# Editing a minibinder against a DUF3107 protein

The target was a DUF3107 domain-containing protein from Acidimicrobiia, possibly just one domain of the full protein. Its binding site was mostly strand surface, bordered by loops and a short helix, with greasy side chains lying among charged ones.

Target sequence: MELRIGIADNPQPITVTLADGADRENIKASVEAALRGEAPVLWLTDDKGREIAVAASRVTHVEMGPPGSNPIGFG

Starting binder, 91 residues: SPDEAEIRAAVAEFVRVLAAASLSPVVTLATGDAEPRPADGAELVKVSLDPDGSRILWLQFVPKSPAQRRLAYRAVRRLRRLLRRLARRRQ

Predicted starting complex, target first:
Amino acid sequence: MELRIGIADNPQPITVTLADGADRENIKASVEAALRGEAPVLWLTDDKGREIAVAASRVTHVEMGPPGSNPIGFG
Amino acid sequence: SPDEAEIRAAVAEFVRVLAAASLSPVVTLATGDAEPRPADGAELVKVSLDPDGSRILWLQFVPKSPAQRRLAYRAVRRLRRLLRRLARRRQ
């Protein structure tokens, strides 16, 4: 249910709690596009409807929950 | 007031400018006064998108030097100016 986003030169990763009905495949596709440089900004929506934007070029890694759902090779 | 596509384009430019200077901004678009909790050491800047305060951009960044801080705040001023210009075009 959570995304953890590593950001270069920021002291803490960003945690985004996704809504229970979130489209995991669409979110995964957006993250992959950002990591490939296909989108300059990664936009995410949390479970309270807040939209969060980070520079794709500054993202170091993304982990997608639930616990034990480790991504295999973003790149 | 600017529409979602205009907001996203303005945010993308702000993010690009800061990233080019090795800053890593986090921008939150919220309805109402739902202020995000800033990371340790972060500067947090509020930019209201609507006269009634209904939509707010929260800009977070962690400057590592006075020069980075000045650059970040110049980019904030440019973002505010752009958003005001876009809002006027809709009136």
């Amino acid at each position: 249910m959570e995304l953890r986003i590593g950001i270069a030169d920021n002291p803490q990763p960003i945690t985004v709690t996704l809504a229970d009905g979130a489209d995991r495949e669409n979110i995964k596709a957006s993250v992959e596009a950002a990591l490939r440089g296909e989108a300059p900004v990664l936009w995410l929506t949390d479970d309270k409807g807040r939209e969060i934007a980070v520079a794709a070029s500054r993202v170091t890694h993304v982990e997608m929950g639930p616990p034990g759902s480790n991504p295999i090779g973003f790149g | 007031s600017p529409d979602e596509a205009e907001i996203r384009a303005a945010v993308a430019e702000f993010v690009r400018v800061l990233a080019a200077a090795s800053l890593s901004p986090v921008v939150t678009l919220a309805t109402g006064d739902a202020e995000p909790r800033p990371a340790d050491g972060a500067e947090l800047v509020k930019v209201s998108l609507d006269p009634d305060g209904s939509r707010i951009l929260w800009l977070q960044f962690v400057p590592k030097s006075p020069a980075q801080r000045r650059l970040a705040y110049r980019a904030v001023r440019r973002l505010r100016r752009l958003l005001r210009r876009l809002a006027r075009r809709r009136q």

The binder's first helix lay across target V41, W43 and A55, while its first strand paired with the target's backbone at E51 and A53. Each mutant was compared with the parent sequence, meaning the best design up to that point. All structures and effects on binding here are computed estimates, untested by experiment.

## S22G and A34N

Both edits fell in binder loops. The backbone of S22 hydrogen-bonded to target R58, and A34 had no steady partner. Predicted affinity increased relative to the parent sequence.

G22 kept the backbone bond, and N34 reached target R50. Glycine may have eased the turn out of the helix, or asparagine may have added useful contact. Both edits were carried forward.

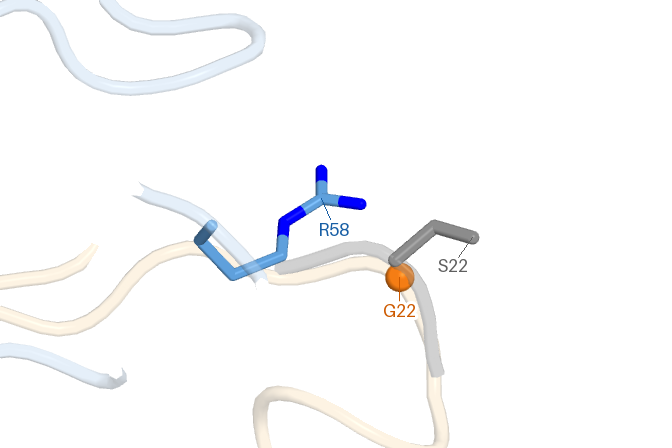
Binder S22G beside target R58, with the old side chain gray, the new one orange and target residues blue. In every panel, a dashed line is a polar contact in that particular model; the discussion ignores those that don't recur across predictions.

## V15L and V62P

In the binder's helix, V15 rested against target V41 and A55; loop residue V62 grazed target N10. With these edits in place, the binder was predicted to match the parent sequence, which stayed.

L15 extended to target A53 and V54, and P62 settled against N10. Binder S24 gained a hydrogen bond to N10, but binder L23 and K64 lost theirs to target R58 and D9. The changes may have canceled out.

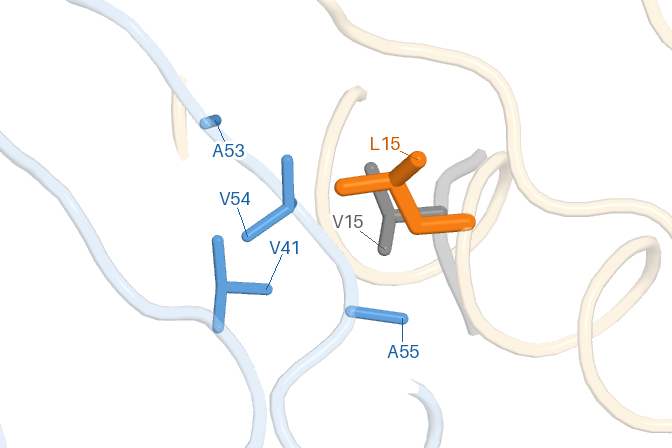
Binder V15L with target V41, A53, V54 and A55.

## A12P and P25Q

Binder helix residue A12 brushed target V41, and loop residue P25 skimmed target A53 through A55. The modeling suggested that these edits would make the binder far less potent, and they were dropped.

P12 pressed closer to V41, while Q25 remained peripheral. Proline cannot donate the backbone hydrogen bond a helix needs, so strain at position 12 is a plausible cause, though neither edit was tested alone.

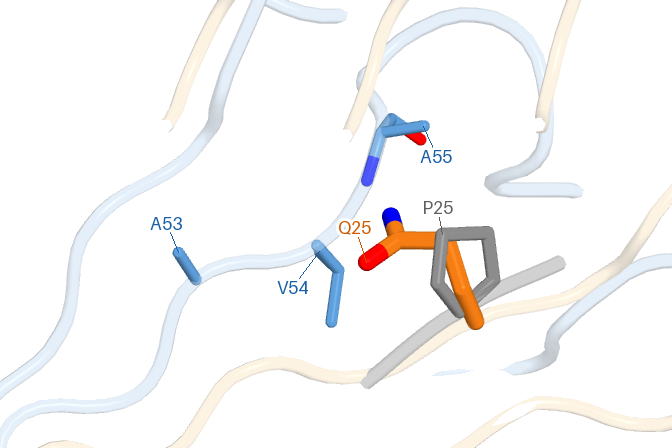
Binder P25Q with target A53, V54 and A55.

## V15A and L29K

Binder V15 touched target V41 and A55, and strand residue L29 met target E51 through both backbone bonding and packing. Predicted affinity was neither gained nor lost, so the parent sequence stood.

A15 retained only A55. K29 preserved the strand pairing and formed a salt bridge with E51. Either the new charge pair offset the lost packing, or neither mattered much.

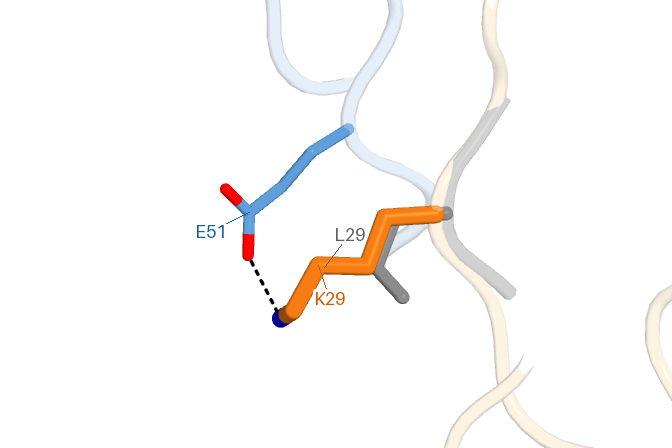
Binder L29K with target E51.

## V27W and D40T

Binder V27 paired with the backbone of target A53, and loop residue D40 lay at the fringe of target P11 and Q12. This mutant's computed affinity decreased, and it was set aside.

W27 kept the backbone bond, and T40 added a hydrogen bond to Q12. These contacts do not explain the drop, though tryptophan may have suited the strand less well than valine, a natural strand former.

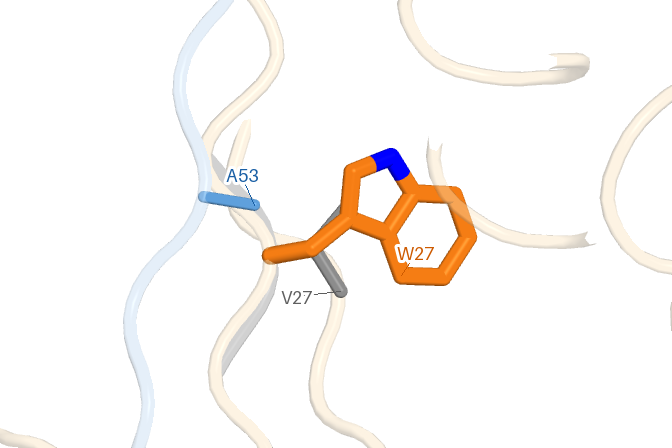
Binder V27W with target A53.

## R8W and V11F

Binder helix residues R8 and V11 both leaned on target W43, and R8 also formed a salt bridge with target E51. With the two aromatics in place, the binder was predicted to underperform the parent sequence badly, so neither was kept.

W8 stayed on W43 without the salt bridge, F11 spread to target V41 and A53, and binder N34 lost target R50. Two large rings may have crowded W43 and shifted the binder.

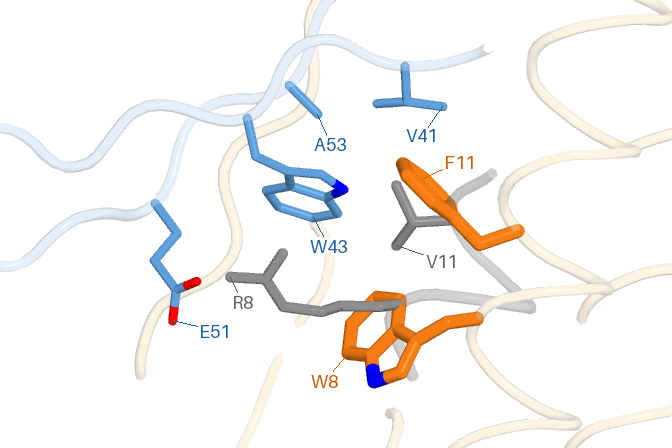
Binder R8W and V11F with target V41, W43, E51 and A53.

## V26A and N34A

Binder strand residue V26 nestled against target I14 and V54, while N34 touched target R50. The pair was expected to leave the binder much less potent, and was discarded.

Both alanines made only glancing contact. Shortening V26 probably left a hydrophobic patch underfilled, but reversing the earlier edit at position 34 could also have contributed.

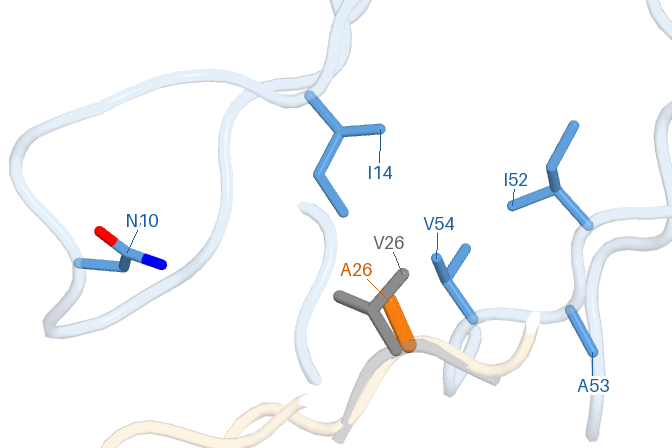
Binder V26A with target N10, I14, I52, A53 and V54.

## A30L and K64V

Binder strand residue A30 sat against target R50, and loop residue K64 hydrogen-bonded to the backbone of target D9. A great deal of predicted affinity was lost, and the parent sequence remained.

L30 still touched R50, but binder N34 no longer did, and V64 had no steady partner. Leucine may have displaced N34. The K64 bond seems a weaker explanation, since the V15L and V62P mutant had lost it at no net cost.

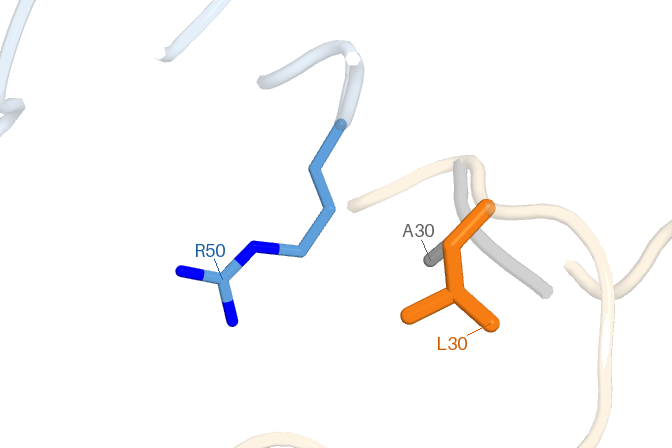
Binder A30L with target R50.

## V15I and L23F

Binder V15 contacted target V41 and A55, and the loop backbone at L23 bonded to target R58. Modeled affinity matched that of the parent sequence, which was retained.

I15 also covered target A53 and V54, while F23 gave up the bond to R58. Elsewhere, binder S24 bonded to target N10 and binder K64 formed a salt bridge with target D9. Position 15 appeared to tolerate a range of aliphatic side chains.

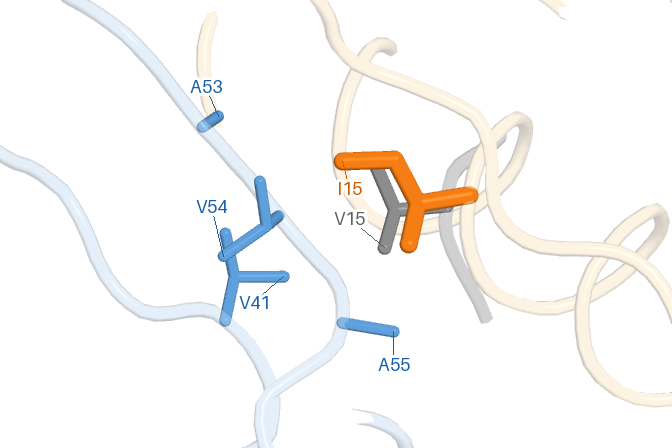
Binder V15I with target V41, A53, V54 and A55.

## V15L and V62R

Again, binder V15 started against target V41 and A55, with V62 just within reach of target N10. With these edits, the binder was predicted to outperform the parent sequence, and both were carried forward.

L15 lay across target V41, A53 and V54, and R62 rested on target P11, although binder K64 lost its bond to target D9. This mutant differed from the earlier V15L mutant only at position 62, so arginine was favored over proline there, perhaps because it could reach P11. Leucine's own contribution remained unclear.

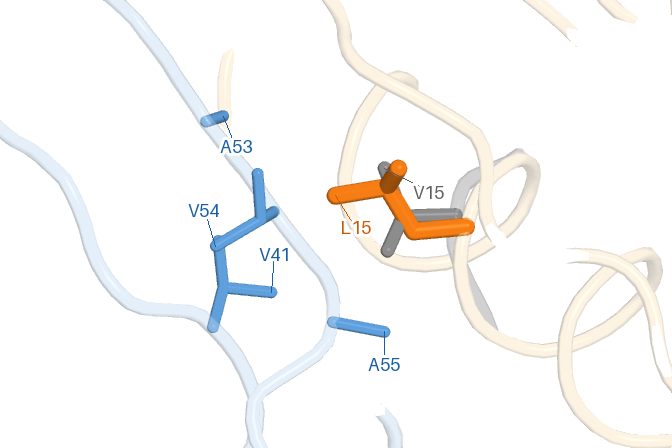
Binder V15L with target V41, A53, V54 and A55.

## A19L and A39V

Binder helix residue A19 touched target R58, and loop residue A39 had no steady contact. These edits were expected to leave the binder equally potent, and were not adopted.

L19 stayed against R58, and V39 brushed target N10 and I14. Binder G22 and L23 lost their bonds to R58, while binder E35 and R37 gained bonds to target R50 and T17, with R37 close to R50's like charge. It looked like an even trade.

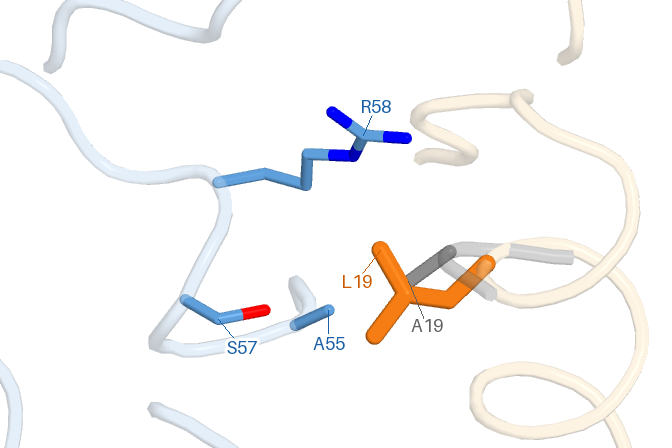
Binder A19L with target A55, S57 and R58.

## V26I and V27Y

In the binder's strand, V26 contacted target I14 and V54, and V27 bonded to the backbone of target A53. Predicted affinity fell sharply as a result of these edits, and neither was kept.

I26 held the same partners, and Y27 kept the backbone bond while adding contact with target W43 and A53. Lost contacts therefore do not account for the result. Extra bulk may have strained the paired strands, which would fit the earlier V27W mutant.

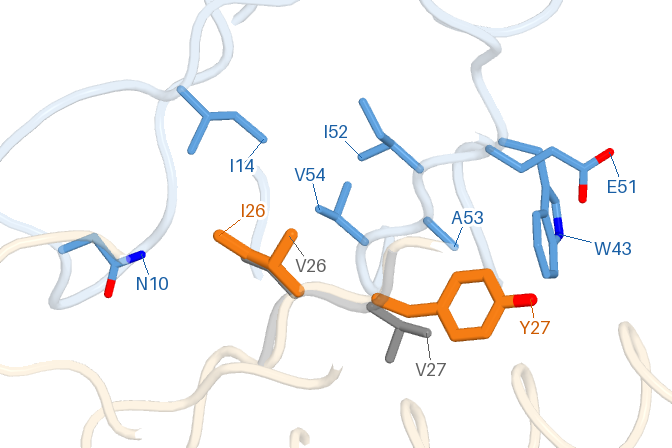
Binder V26I and V27Y with target N10, I14, W43, E51, I52, A53 and V54.

## V11I and P25I

Binder V11 leaned on target W43, and P25 skirted target A53 and V54. The mutant's computed affinity was level with that of the parent sequence, which stayed in place.

Each isoleucine behaved much like the residue it replaced. Position 11 apparently had room for a little more bulk. Proline also seemed dispensable at 25, adding to the suspicion that A12P had caused the earlier drop.

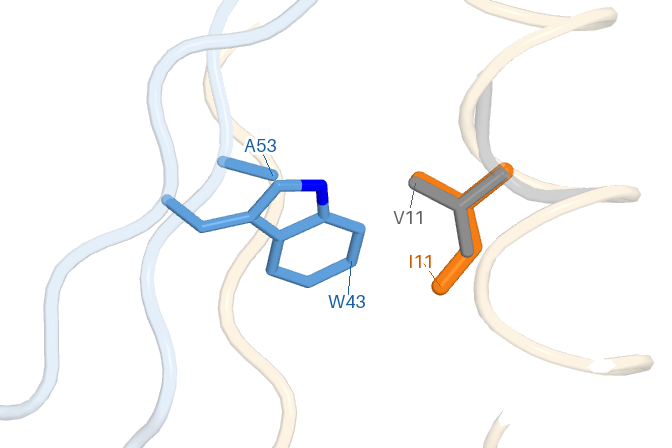
Binder V11I with target W43 and A53.

## V26A and A30L

Binder V26 covered target I14 and V54, and A30 abutted target R50. With both replaced, the binder was predicted to fall far short of the parent sequence, so the edits were dropped.

A26 scarcely reached its neighbors, and L30 touched R50 while binder N34 again lost it. Both patterns had appeared before, suggesting too little side chain at 26 and too much at 30, though neither edit was ever isolated.

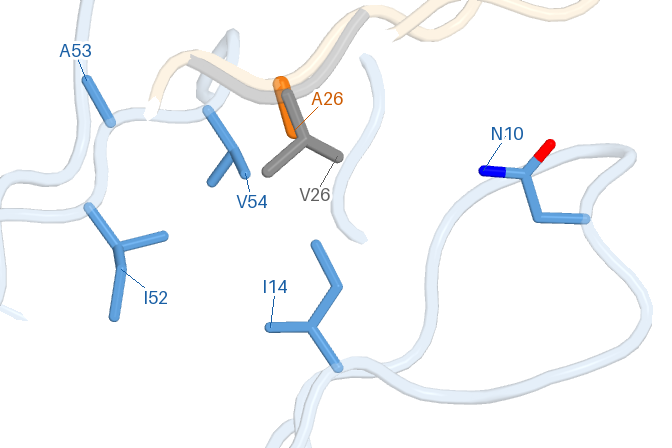
Binder V26A with target N10, I14, I52, A53 and V54.

## R8N and R62F

Binder R8 touched target W43 and formed a salt bridge with target E51, while R62 rested on target P11. The edits were expected to leave potency about the same, and the parent sequence held.

N8 kept contact with W43 but lost the salt bridge, and F62 covered target N10 and P11. Unless the effects offset each other, that bridge was dispensable, and reach mattered more than charge at position 62.

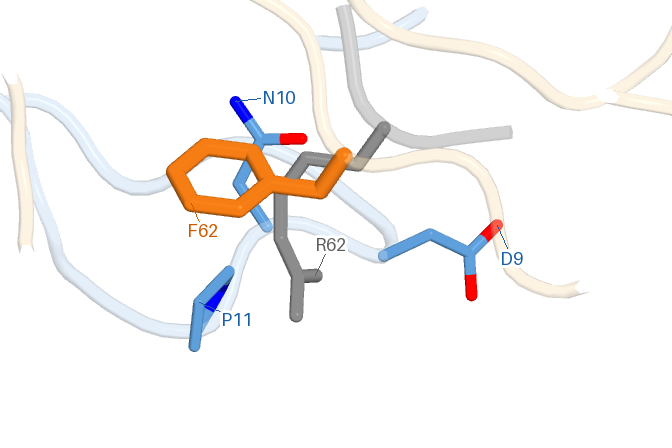
Binder R62F with target D9, N10 and P11.

## V27H and P36K

Binder V27 paired with target A53, and loop residue P36 lightly touched target R50. Much of the predicted affinity was lost, and the mutant was discarded.

The modeling could not place this binder reliably, so its contacts are unknown. Histidine may have disturbed the strand, as suspected for other rings at 27. Alternatively, lysine may have loosened the loop or repelled R50.

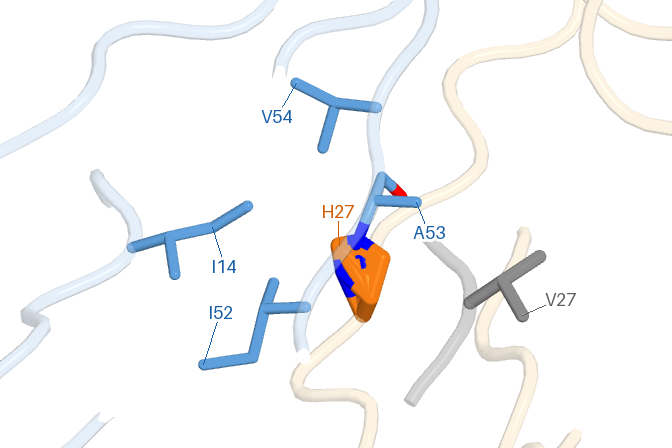
Binder V27H laid onto the parent sequence's pose, with target I14, I52, A53 and V54.

## E4K and S24D

Binder helix residue E4 sat near the like charge of target E51. Loop residue S24 hydrogen-bonded to target R58 and the backbone of target A8. Predicted affinity matched that of the parent sequence, and the edits were not taken up.

K4 formed a salt bridge with E51. D24 turned to target N10 rather than pairing with R58, and binder G22 and L23 lost their R58 bonds too. Better charge matching may have compensated for those losses.

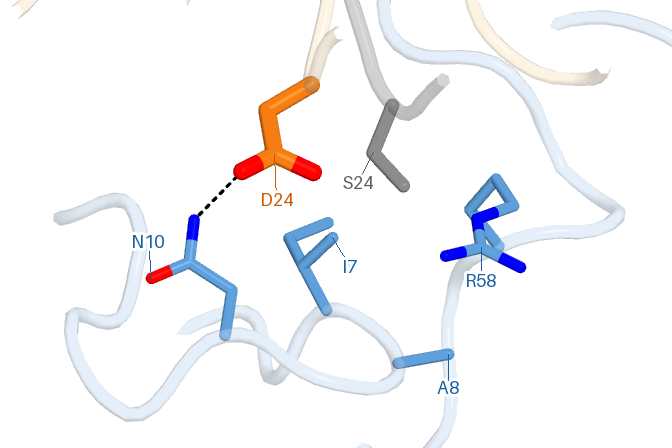
Binder S24D with target I7, A8, N10 and R58.

## E4R and L15Y

Binder E4 lay near target E51, and L15 spanned target V41, A53 and V54. With these edits, the binder was predicted to underperform the parent sequence by a wide margin, and both were dropped.

R4 formed a salt bridge with E51, while Y15 added target A55 and a hydrogen bond to the backbone of A53. Since a positive charge at 4 had seemed tolerable, tyrosine is the likelier cause, perhaps by crowding a space suited to aliphatic side chains.

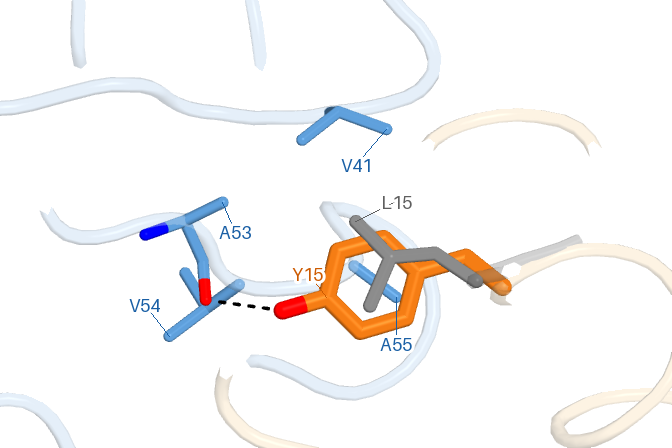
Binder L15Y with target V41, A53, V54 and A55.

## What this target wants from a binder

The best design carried V15L, S22G, A34N and V62R. It was predicted to bind far better than the starting binder, and its interface was modeled with confidence.

Final sequence: SPDEAEIRAAVAEFLRVLAAAGLSPVVTLATGDNEPRPADGAELVKVSLDPDGSRILWLQFRPKSPAQRRLAYRAVRRLRRLLRRLARRRQ

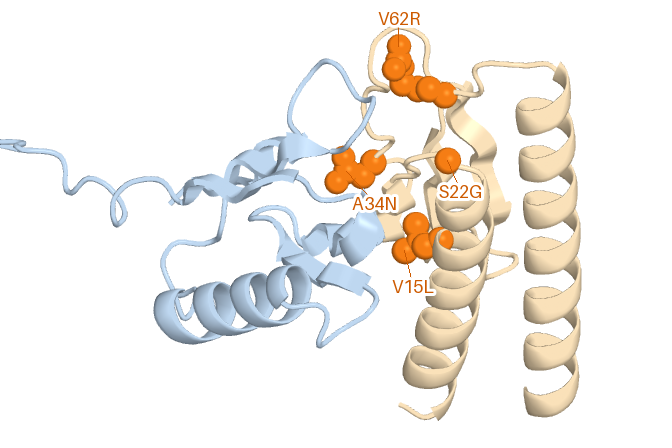
The final complex, with the target pale blue, the binder pale orange and side chains that differ from the start as orange spheres.

The predictions favor a binder strand that pairs with target E51 and A53 through positions 29 and 27, with valine at 26 against target I14 and V54, valine at 27, and alanine at 30 beside target R50. In the helix, they favor moderate aliphatic side chains: valine or isoleucine at 11 against target W43, and one such as leucine at 15 over target V41 and A53.

In the binder's loops, they favor glycine at 22 near target R58 together with asparagine at 34 against R50, and a long or broad side chain at 62 that reaches target P11. Individual salt bridges to E51 and hydrogen bonds to R58 appeared exchangeable.

Edits were always tested in pairs, so the warnings are inferences. The predictions argue against proline within the helix, rings at binder positions 11, 15 and 27, resizing position 26, and leucine at 30. Several mutants added contacts yet lost predicted affinity, which suggests that a comfortable fit matters more here than covering extra surface.